# Substitutions at the interface of a nanobody with Peptidase A2A

The target is Peptidase A2A from the Terrabacteria group, possibly a single domain of it: MTSQRLYRCSRYGNLLVLKAAASSTSNTVRQFRLLVDTGSTYTVLRVNILEALGCDIQNPLRRIRTSAGGGIVEAPVVSVPWFNCLGERLENFPIVAYTLPATTFVDGLLGMDFLTPMQAVIYAKEGEIRIR

The starting binder is a nanobody (VHH): QVQLVESGGGLVQAGGSLRLSCAASGFTSSIKASGWYRQAPGKQRELVAAISMQGDTYYADFVKGRFTISRGNAKNTVYLQMNSLSVEDTAVYYCATGTSGINYYGSFDYWGQGTQVTVSS

The two are predicted to dock like this:
């Protein structure tokens, strides 16, 4: 039996969107929607979601420089106790905290920092992702 | 040209229900993905619910099972059934549809003028 798993994204026009979840330090769980984004090095969430999970944005693990919204920004990286997407649970997963425009359709981006280690294959026409 | 017109807002007592409708015109084909947003005074506009091209639905955490997004049979109308309303649901509700294909964050292309929902205690 193959260990490959196939996940169907929700399609919104040309956007492929997945549900993901993360835990707070107080054992509450939040669900959120991420854009599948091979153009992002980092997995990103709205600052307010990370704050609600108990992350300390003022004292991050580190700060990074990244491109967003047509320019270079410096953004904090924080950790969640666990992060679950595409059936994979990662503990102490680093996430970039970013303020997205209020009308942004998604809560964040699923970046290459997640997709590459999971050996993801994206079928853009079908809107599906295979994990090995 | 695409036009979105919301209806069904109004004043309702807490615990009551409202059904919002969004009529879309000017599309060359069936309606694509749609969403409902709301904006309370002094707050930022926030996503309430969305429905994908395949009919998959998403609800913000604050909905807590009280709202249902759906499409009409002709797929040019989107509804939001709102039950068990509380004063915290008071806001202007906006319908949004379509997506541009190229920005990092995704956003809906077309927006309605909004319909006021006021929940009295």
């Amino acid at each position: 039996m193959t260990s490959q798993r196939l996940y169907r994204c929700s399609r919104y026009g040309n956007l492929l969107v997945l549900k993901a979840a993360a835990s707070s330090t107080s054992n509450t769980v939040r669900q959120f929607r991420l854009l599948v984004d091979t153009g992002s090095t980092y997995t990103v969430l709205r600052v307010n979601i990370l704050e609600a999970l108990g992350c300390d944005i003022q004292n991050p693990l580190r700060r990074i420089r990244t491109s967003a919204g047509g320019g270079i920004v410096e953004a904090p990286v924080v950790s969640v106790p666990w992060f679950n997407c595409l059936g994979e649970r990662l503990e102490n997963f680093p996430i970039v905290a970013y303020t997205l425009p209020a009308t942004t359709f998604v809560d964040g981006l699923l970046g290459m920092d997640f997709l590459t280690p999971m050996q993801a294959v994206i079928y853009a026409k079908e809107g599906e992702i295979r994990i090995r | 040209q695409v036009q979105l017109v919301e209806s069904g807002g109004g004043l309702v007592q807490a615990g009551g229900s409202l059904r919002l409708s969004c009529a879309a015109s000017g599309f060359t084909s069936s309606i694509k993905a749609s969403g409902w947003y709301r904006q309370a005074p002094g707050k930022q506009r926030e996503l309430v619910a969305a429905i994908s091209m395949q009919g998959d639905t998403y609800y913000a955490d604050f909905v807590k099972g009280r709202f249902t997004i759906s499409r009409g049979n002709a797929k040019n109308t989107v509804y939001l059934q709102m039950n068990s309303l509380s004063v915290e649901d008071t806001a202007v509700y906006y319908c949004a549809t379509g997506t541009s294909g190229i920005n990092y964050y995704g956003s809906f292309d077309y927006w309605g003028q909004g319909t006021q929902v006021t929940v009295s205690s």

The site includes a target strand and turn running from R8 to L15, which present two arginines and the aromatic ring of Y12. It also takes in the target's R33, L35 and D37 and its loop from L100 to V106. Residues are numbered sequentially along each chain, with no antibody numbering scheme.

Every structure and every verdict on binding comes from prediction, not measurement. Each design makes one substitution in the incumbent, the best design so far, and is compared with it.

## Design 1: D56H

In the binder's CDR2, D56 forms a salt bridge with target R8 and a hydrogen bond with target S10. The D56H variant is predicted to bind worse, so the starting design remains the incumbent. No reliable pose emerges, but a mostly neutral histidine probably cannot replace the charge pairing.

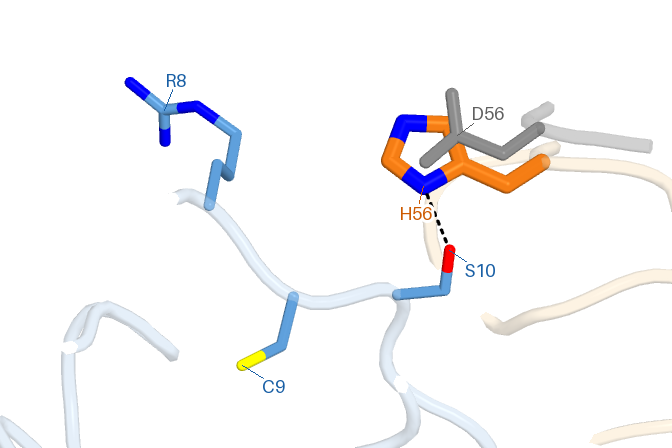
D56H beside target R8, C9 and S10, with the old side chain in gray, the new one in orange and target residues in blue. In every panel, a dashed line is a polar contact in that particular model; the text counts only contacts that most of the models share.

## Design 2: G106P

G106, in CDR3, makes a backbone-to-backbone hydrogen bond with target F105. Modeling suggests that G106P greatly loosens binding, and it is set aside. The variant's placement is uncertain. Proline lacks an amide hydrogen and restricts the main chain, and either feature could disrupt the backbone pairing.

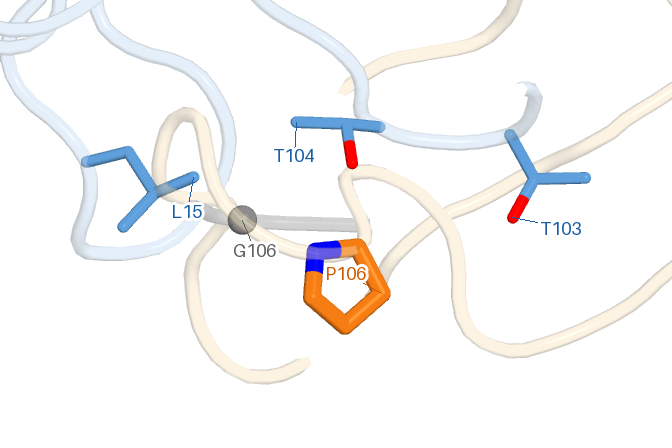
G106P laid onto the incumbent's pose, near target L15, T103 and T104.

## Design 3: A50Y

The methyl group of A50, in CDR2, rests against target F105. If A50Y is made, the nanobody is expected to bind far worse, so alanine stays. There is no dependable pose to inspect, though a tyrosine ring plausibly needs more room than this position offers.

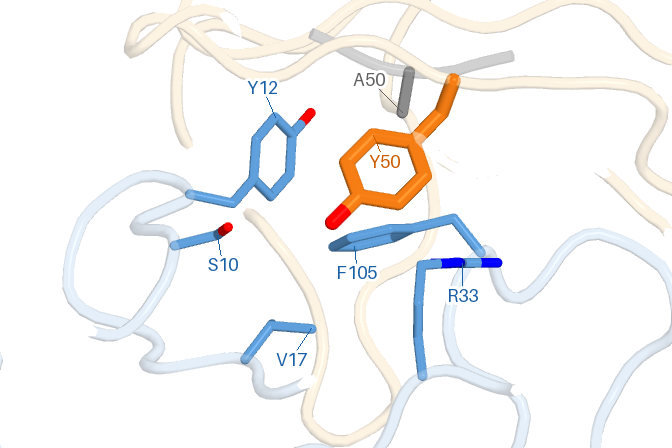
A50Y among target S10, Y12, V17, R33 and F105.

## Design 4: A33I

A33, in CDR1, lies against target Y12. For the A33I variant, the predicted interface is weaker, and the incumbent stands. The new contacts are unresolved, but a larger side chain may crowd the tyrosine.

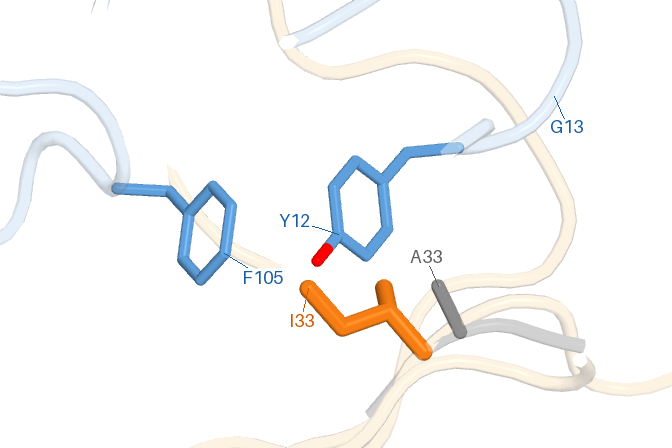
A33I with target Y12, G13 and F105.

## Design 5: A33L

Leucine now replaces the same binder alanine beside target Y12. The calculation suggests that A33L loosens binding, and it is dropped. Again the pose is uncertain. Leucine and isoleucine branch at different carbons, so their shared result points to size more than shape.

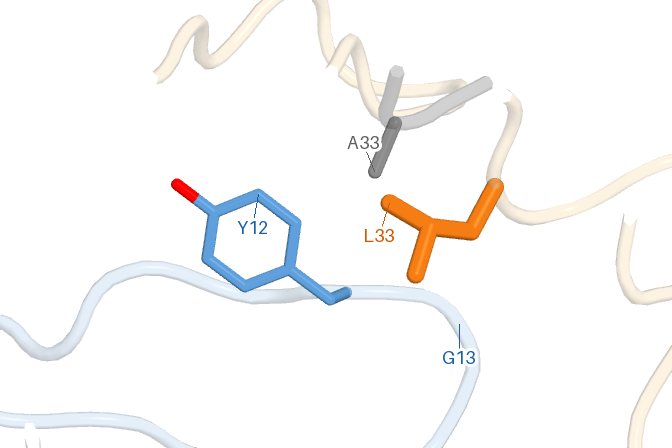
A33L next to target Y12 and G13.

## Design 6: D56R

This substitution reverses the charge of binder D56, the partner of target R8 and S10. With D56R, the nanobody is expected to bind far worse, and aspartate is retained. Although no trustworthy pose results, the trend fits electrostatics: histidine would remove an attraction to target R8, while arginine would add repulsion.

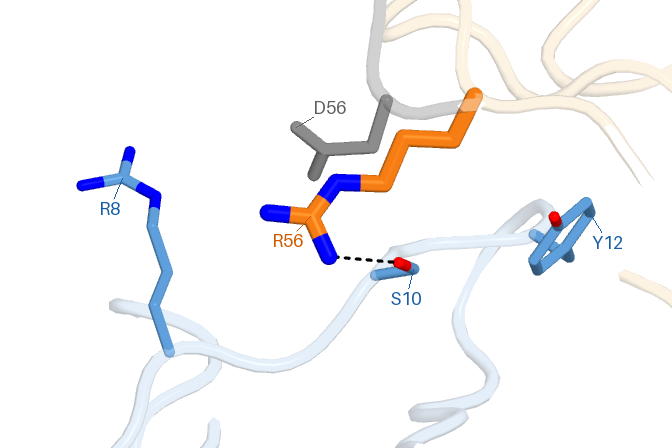
D56R with target R8, S10 and Y12.

## Design 7: G106Y

Tyrosine replaces binder G106, whose backbone pairs with that of target F105. The G106Y variant has far weaker predicted binding and is discarded. It cannot be placed reliably, but the close approach of the two main chains likely leaves little space for a ring.

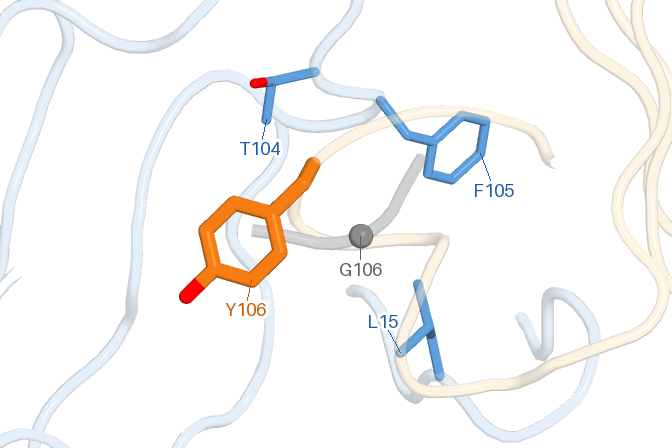
G106Y superimposed on the incumbent's pose, near target L15, T104 and F105.

## Design 8: S52T

S52, in CDR2, sits against target Y12. Modeling indicates that S52T sharply loosens binding, so serine stays. No clear pose explains so large an effect from one added methyl group, although a tight fit is a reasonable guess.

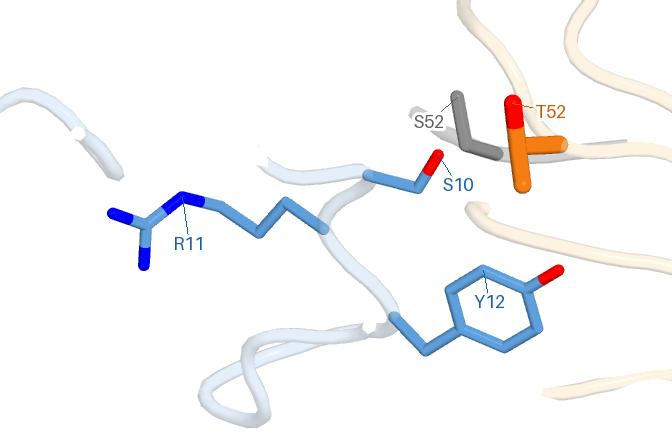
S52T beside target S10, R11 and Y12.

## Design 9: F108I

The ring of F108, in CDR3, contacts target F105. If F108I is made, binding is predicted to be far worse, and the incumbent is kept. The resulting geometry is uncertain. A shorter, branched side chain presumably cannot reproduce the broad contact between two aromatic residues.

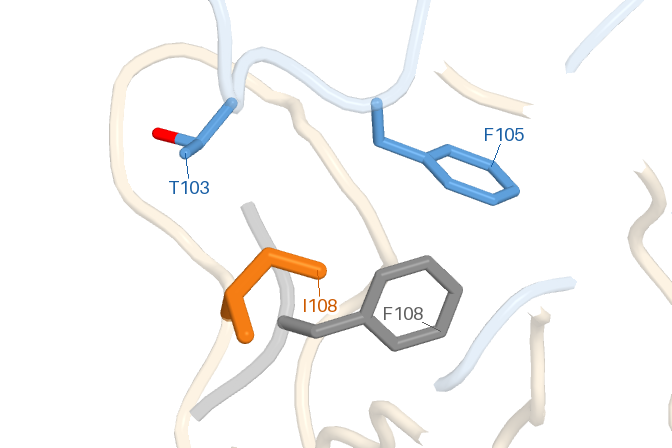
F108I laid onto the incumbent's pose, with target T103 and F105.

## Design 10: M53F

M53, in CDR2, shares a backbone hydrogen bond with target R11 and lies against both that residue and target G13. The M53F variant is predicted to bind about as well as the incumbent and is not adopted.

The phenylalanine holds no steady contact with the target. Binder S52 and D56 take over from Q54 in hydrogen bonding to the backbone of target R11. Binder D56 also trades its hydrogen bond with target S10 for packing, and binder Y105 loses touch with target L100. The gains and losses may roughly cancel.

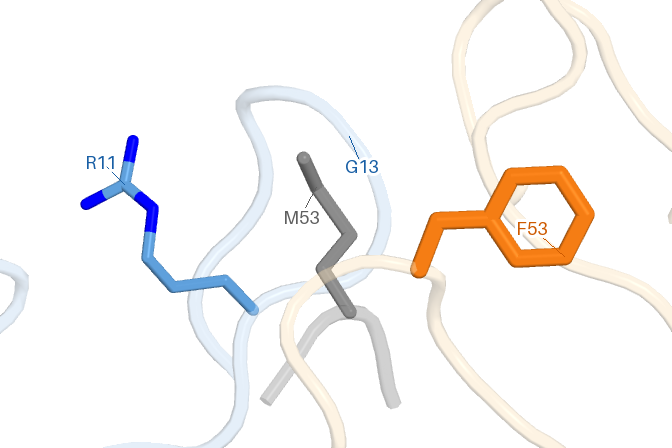
M53F near target R11 and G13.

## Design 11: S52R

Arginine replaces binder S52, the small residue against target Y12. The prediction is that S52R greatly loosens binding, and it is rejected. No pose is well supported. Crowding would account for both threonine and arginine here, and the nearby target arginines could add repulsion in this case.

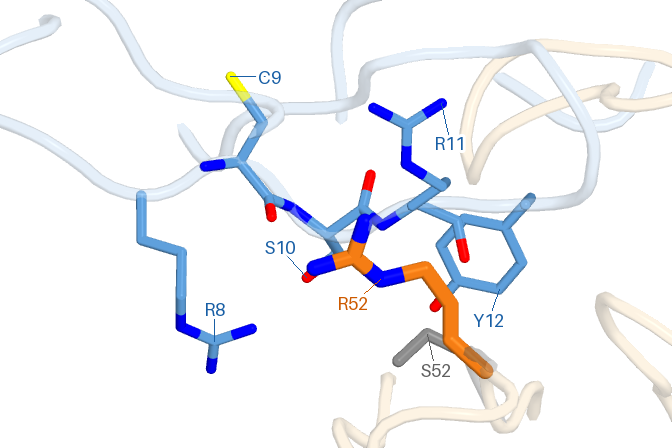
S52R superimposed on the incumbent's pose, along target R8 through Y12.

## Design 12: Q54D

Q54, in CDR2, hydrogen bonds to the backbone of target C9 and R11 and leans on R11. If Q54D is made, the nanobody is expected to bind better, and this design becomes the incumbent.

Binder D54 exchanges those contacts for a salt bridge with target R11, and a carboxylate likely suits this positively charged strand better than a neutral amide. Elsewhere, binder Y58 gains a hydrogen bond to target R33, and binder I102 and G106 gain backbone hydrogen bonds with target Y12 and V106, respectively. Binder Y105 loses its contact with target L100.

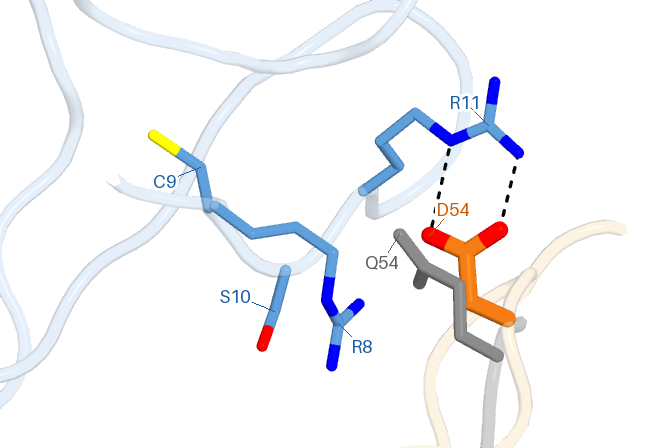
Q54D alongside target R8, C9, S10 and R11.

## Design 13: I51L

I51, in CDR2, only grazes target Y12. The modeled complex suggests that I51L greatly tightens binding, so the incumbent now carries I51L+Q54D.

Leucine makes just as little contact, but the pose shifts. Binder A50 moves from target F105 to Y12, while binder D54 and T99 gain hydrogen bonds to the backbone of target R11 and Y12, respectively. Binder R45 leaves target T103, and binder Y58 loses its hydrogen bond to target R33. The benefit therefore seems indirect, perhaps arising from how CDR2 packs within the nanobody.

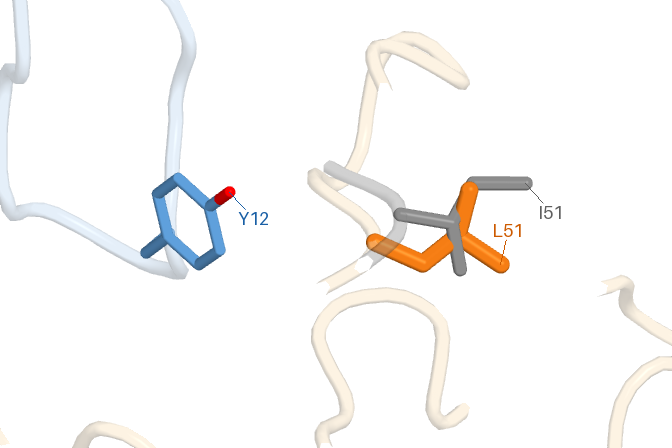
I51L with target Y12.

## Design 14: Y104E

Y104, in CDR3, brushes target L35 and D37. For the Y104E variant, predicted binding is essentially unchanged, and the incumbent stays. Glutamate makes only glancing contact with those residues and target L109, which suggests that neither side chain contributes much.

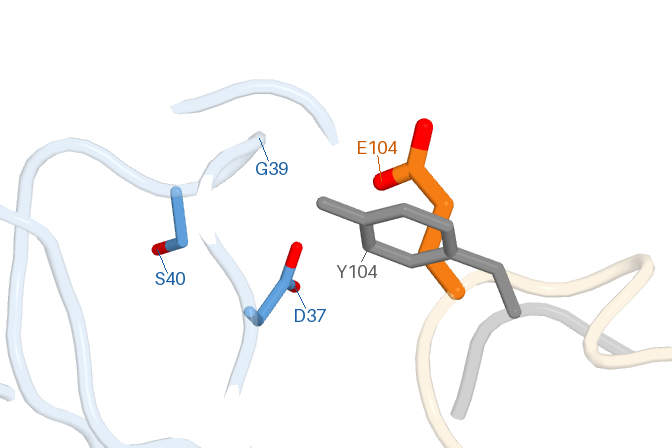
Y104E near target D37, G39 and S40.

## Design 15: Y105R

In the incumbent, Y105 of CDR3 nestles against target Y98, L100, P101 and L109. The modeled complex suggests that Y105R greatly loosens binding, so tyrosine is kept. Arginine forms a salt bridge with target D37 but gives up the largely hydrophobic patch. The new charge pair apparently cannot repay the lost packing.

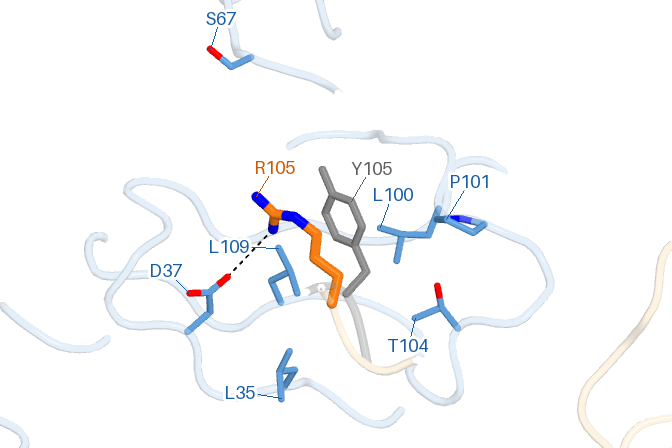
Y105R among target L35, D37, L100, P101 and L109.

## Design 16: G106T

Threonine replaces binder G106 at the backbone pairing with target F105. If G106T is made, the nanobody is predicted to bind worse, and glycine remains.

The hydrogen bond survives and threonine contacts target L15, L35, F105 and V106, but binder Y105 loses its contact with target L109. Accommodating a side chain may strain the loop and unsettle its neighbor.

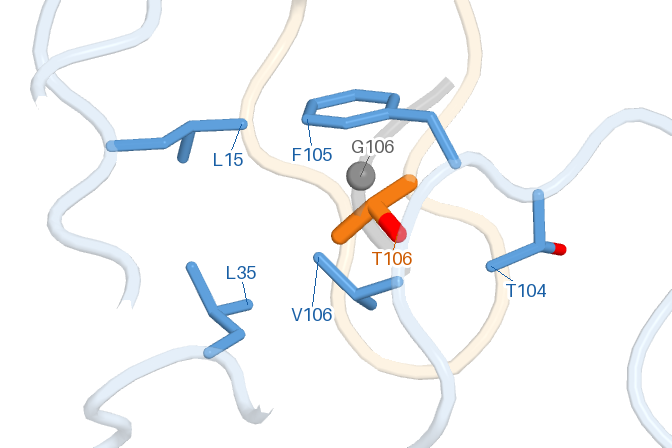
G106T with target L15, L35, T104, F105 and V106.

## Design 17: G106E

Glutamate replaces the same binder glycine opposite target F105. The G106E variant has a weaker predicted interface and is not carried forward.

The backbone bond persists, glutamate touches target L35, and binder S107 gains contact with target T103. However, binder Y105 loses its packing against target L100 and L109. Since four dissimilar replacements all rank below glycine, its small size or backbone freedom is probably what matters.

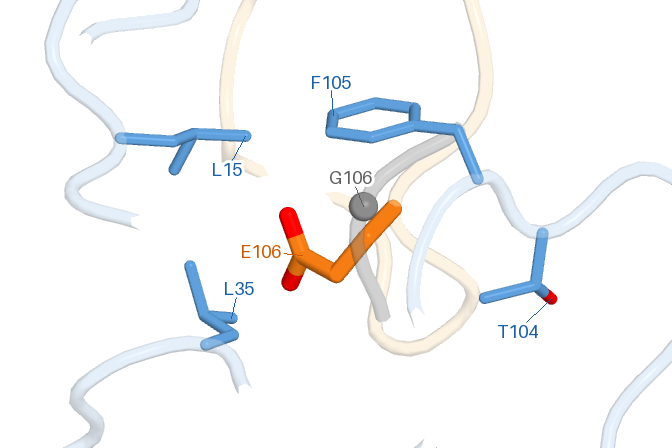
G106E with target L15, L35, T104 and F105.

## What the target wants from a binder

The highest-ranked design, I51L+Q54D, has a confidently modeled interface and is predicted to bind far better than the start: QVQLVESGGGLVQAGGSLRLSCAASGFTSSIKASGWYRQAPGKQRELVAALSMDGDTYYADFVKGRFTISRGNAKNTVYLQMNSLSVEDTAVYYCATGTSGINYYGSFDYWGQGTQVTVSS

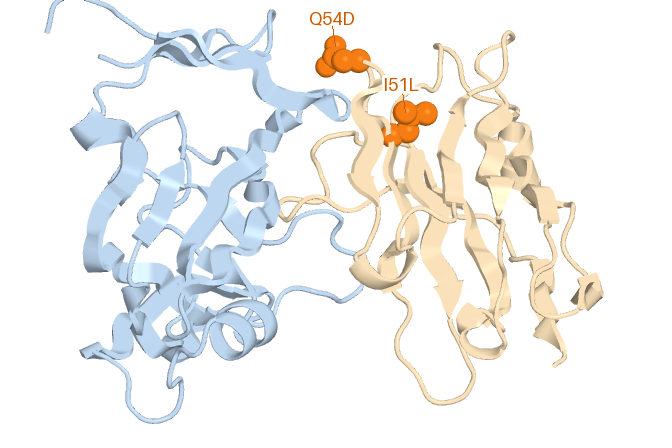
The whole final complex, with the target in pale blue, the binder in pale orange and the I51L+Q54D side chains as orange spheres.

Along the target strand bearing R8 and R11, the predictions favor aspartate at binder positions 54 and 56. Around target Y12, they favor small binder residues: A33, A50 and S52. Leucine is preferred to isoleucine at binder position 51, apparently for its effect on the pose.

In CDR3, the predictions favor aromatic Y105 on the target's hydrophobic patch, aromatic F108 against target Y12 and F105, and glycine at 106 for the backbone pairing with target F105. Binder positions 53 and 104 each tolerate the one alternative tried. Framework residues Y37, Q44, L47 and W111 also meet the target loop, but their preferences are untested.

The predictions argue against adding bulk around target Y12, placing positive charge opposite target R8, giving up the rings of binder Y105 or F108, or replacing binder G106, even with a residue that adds contacts.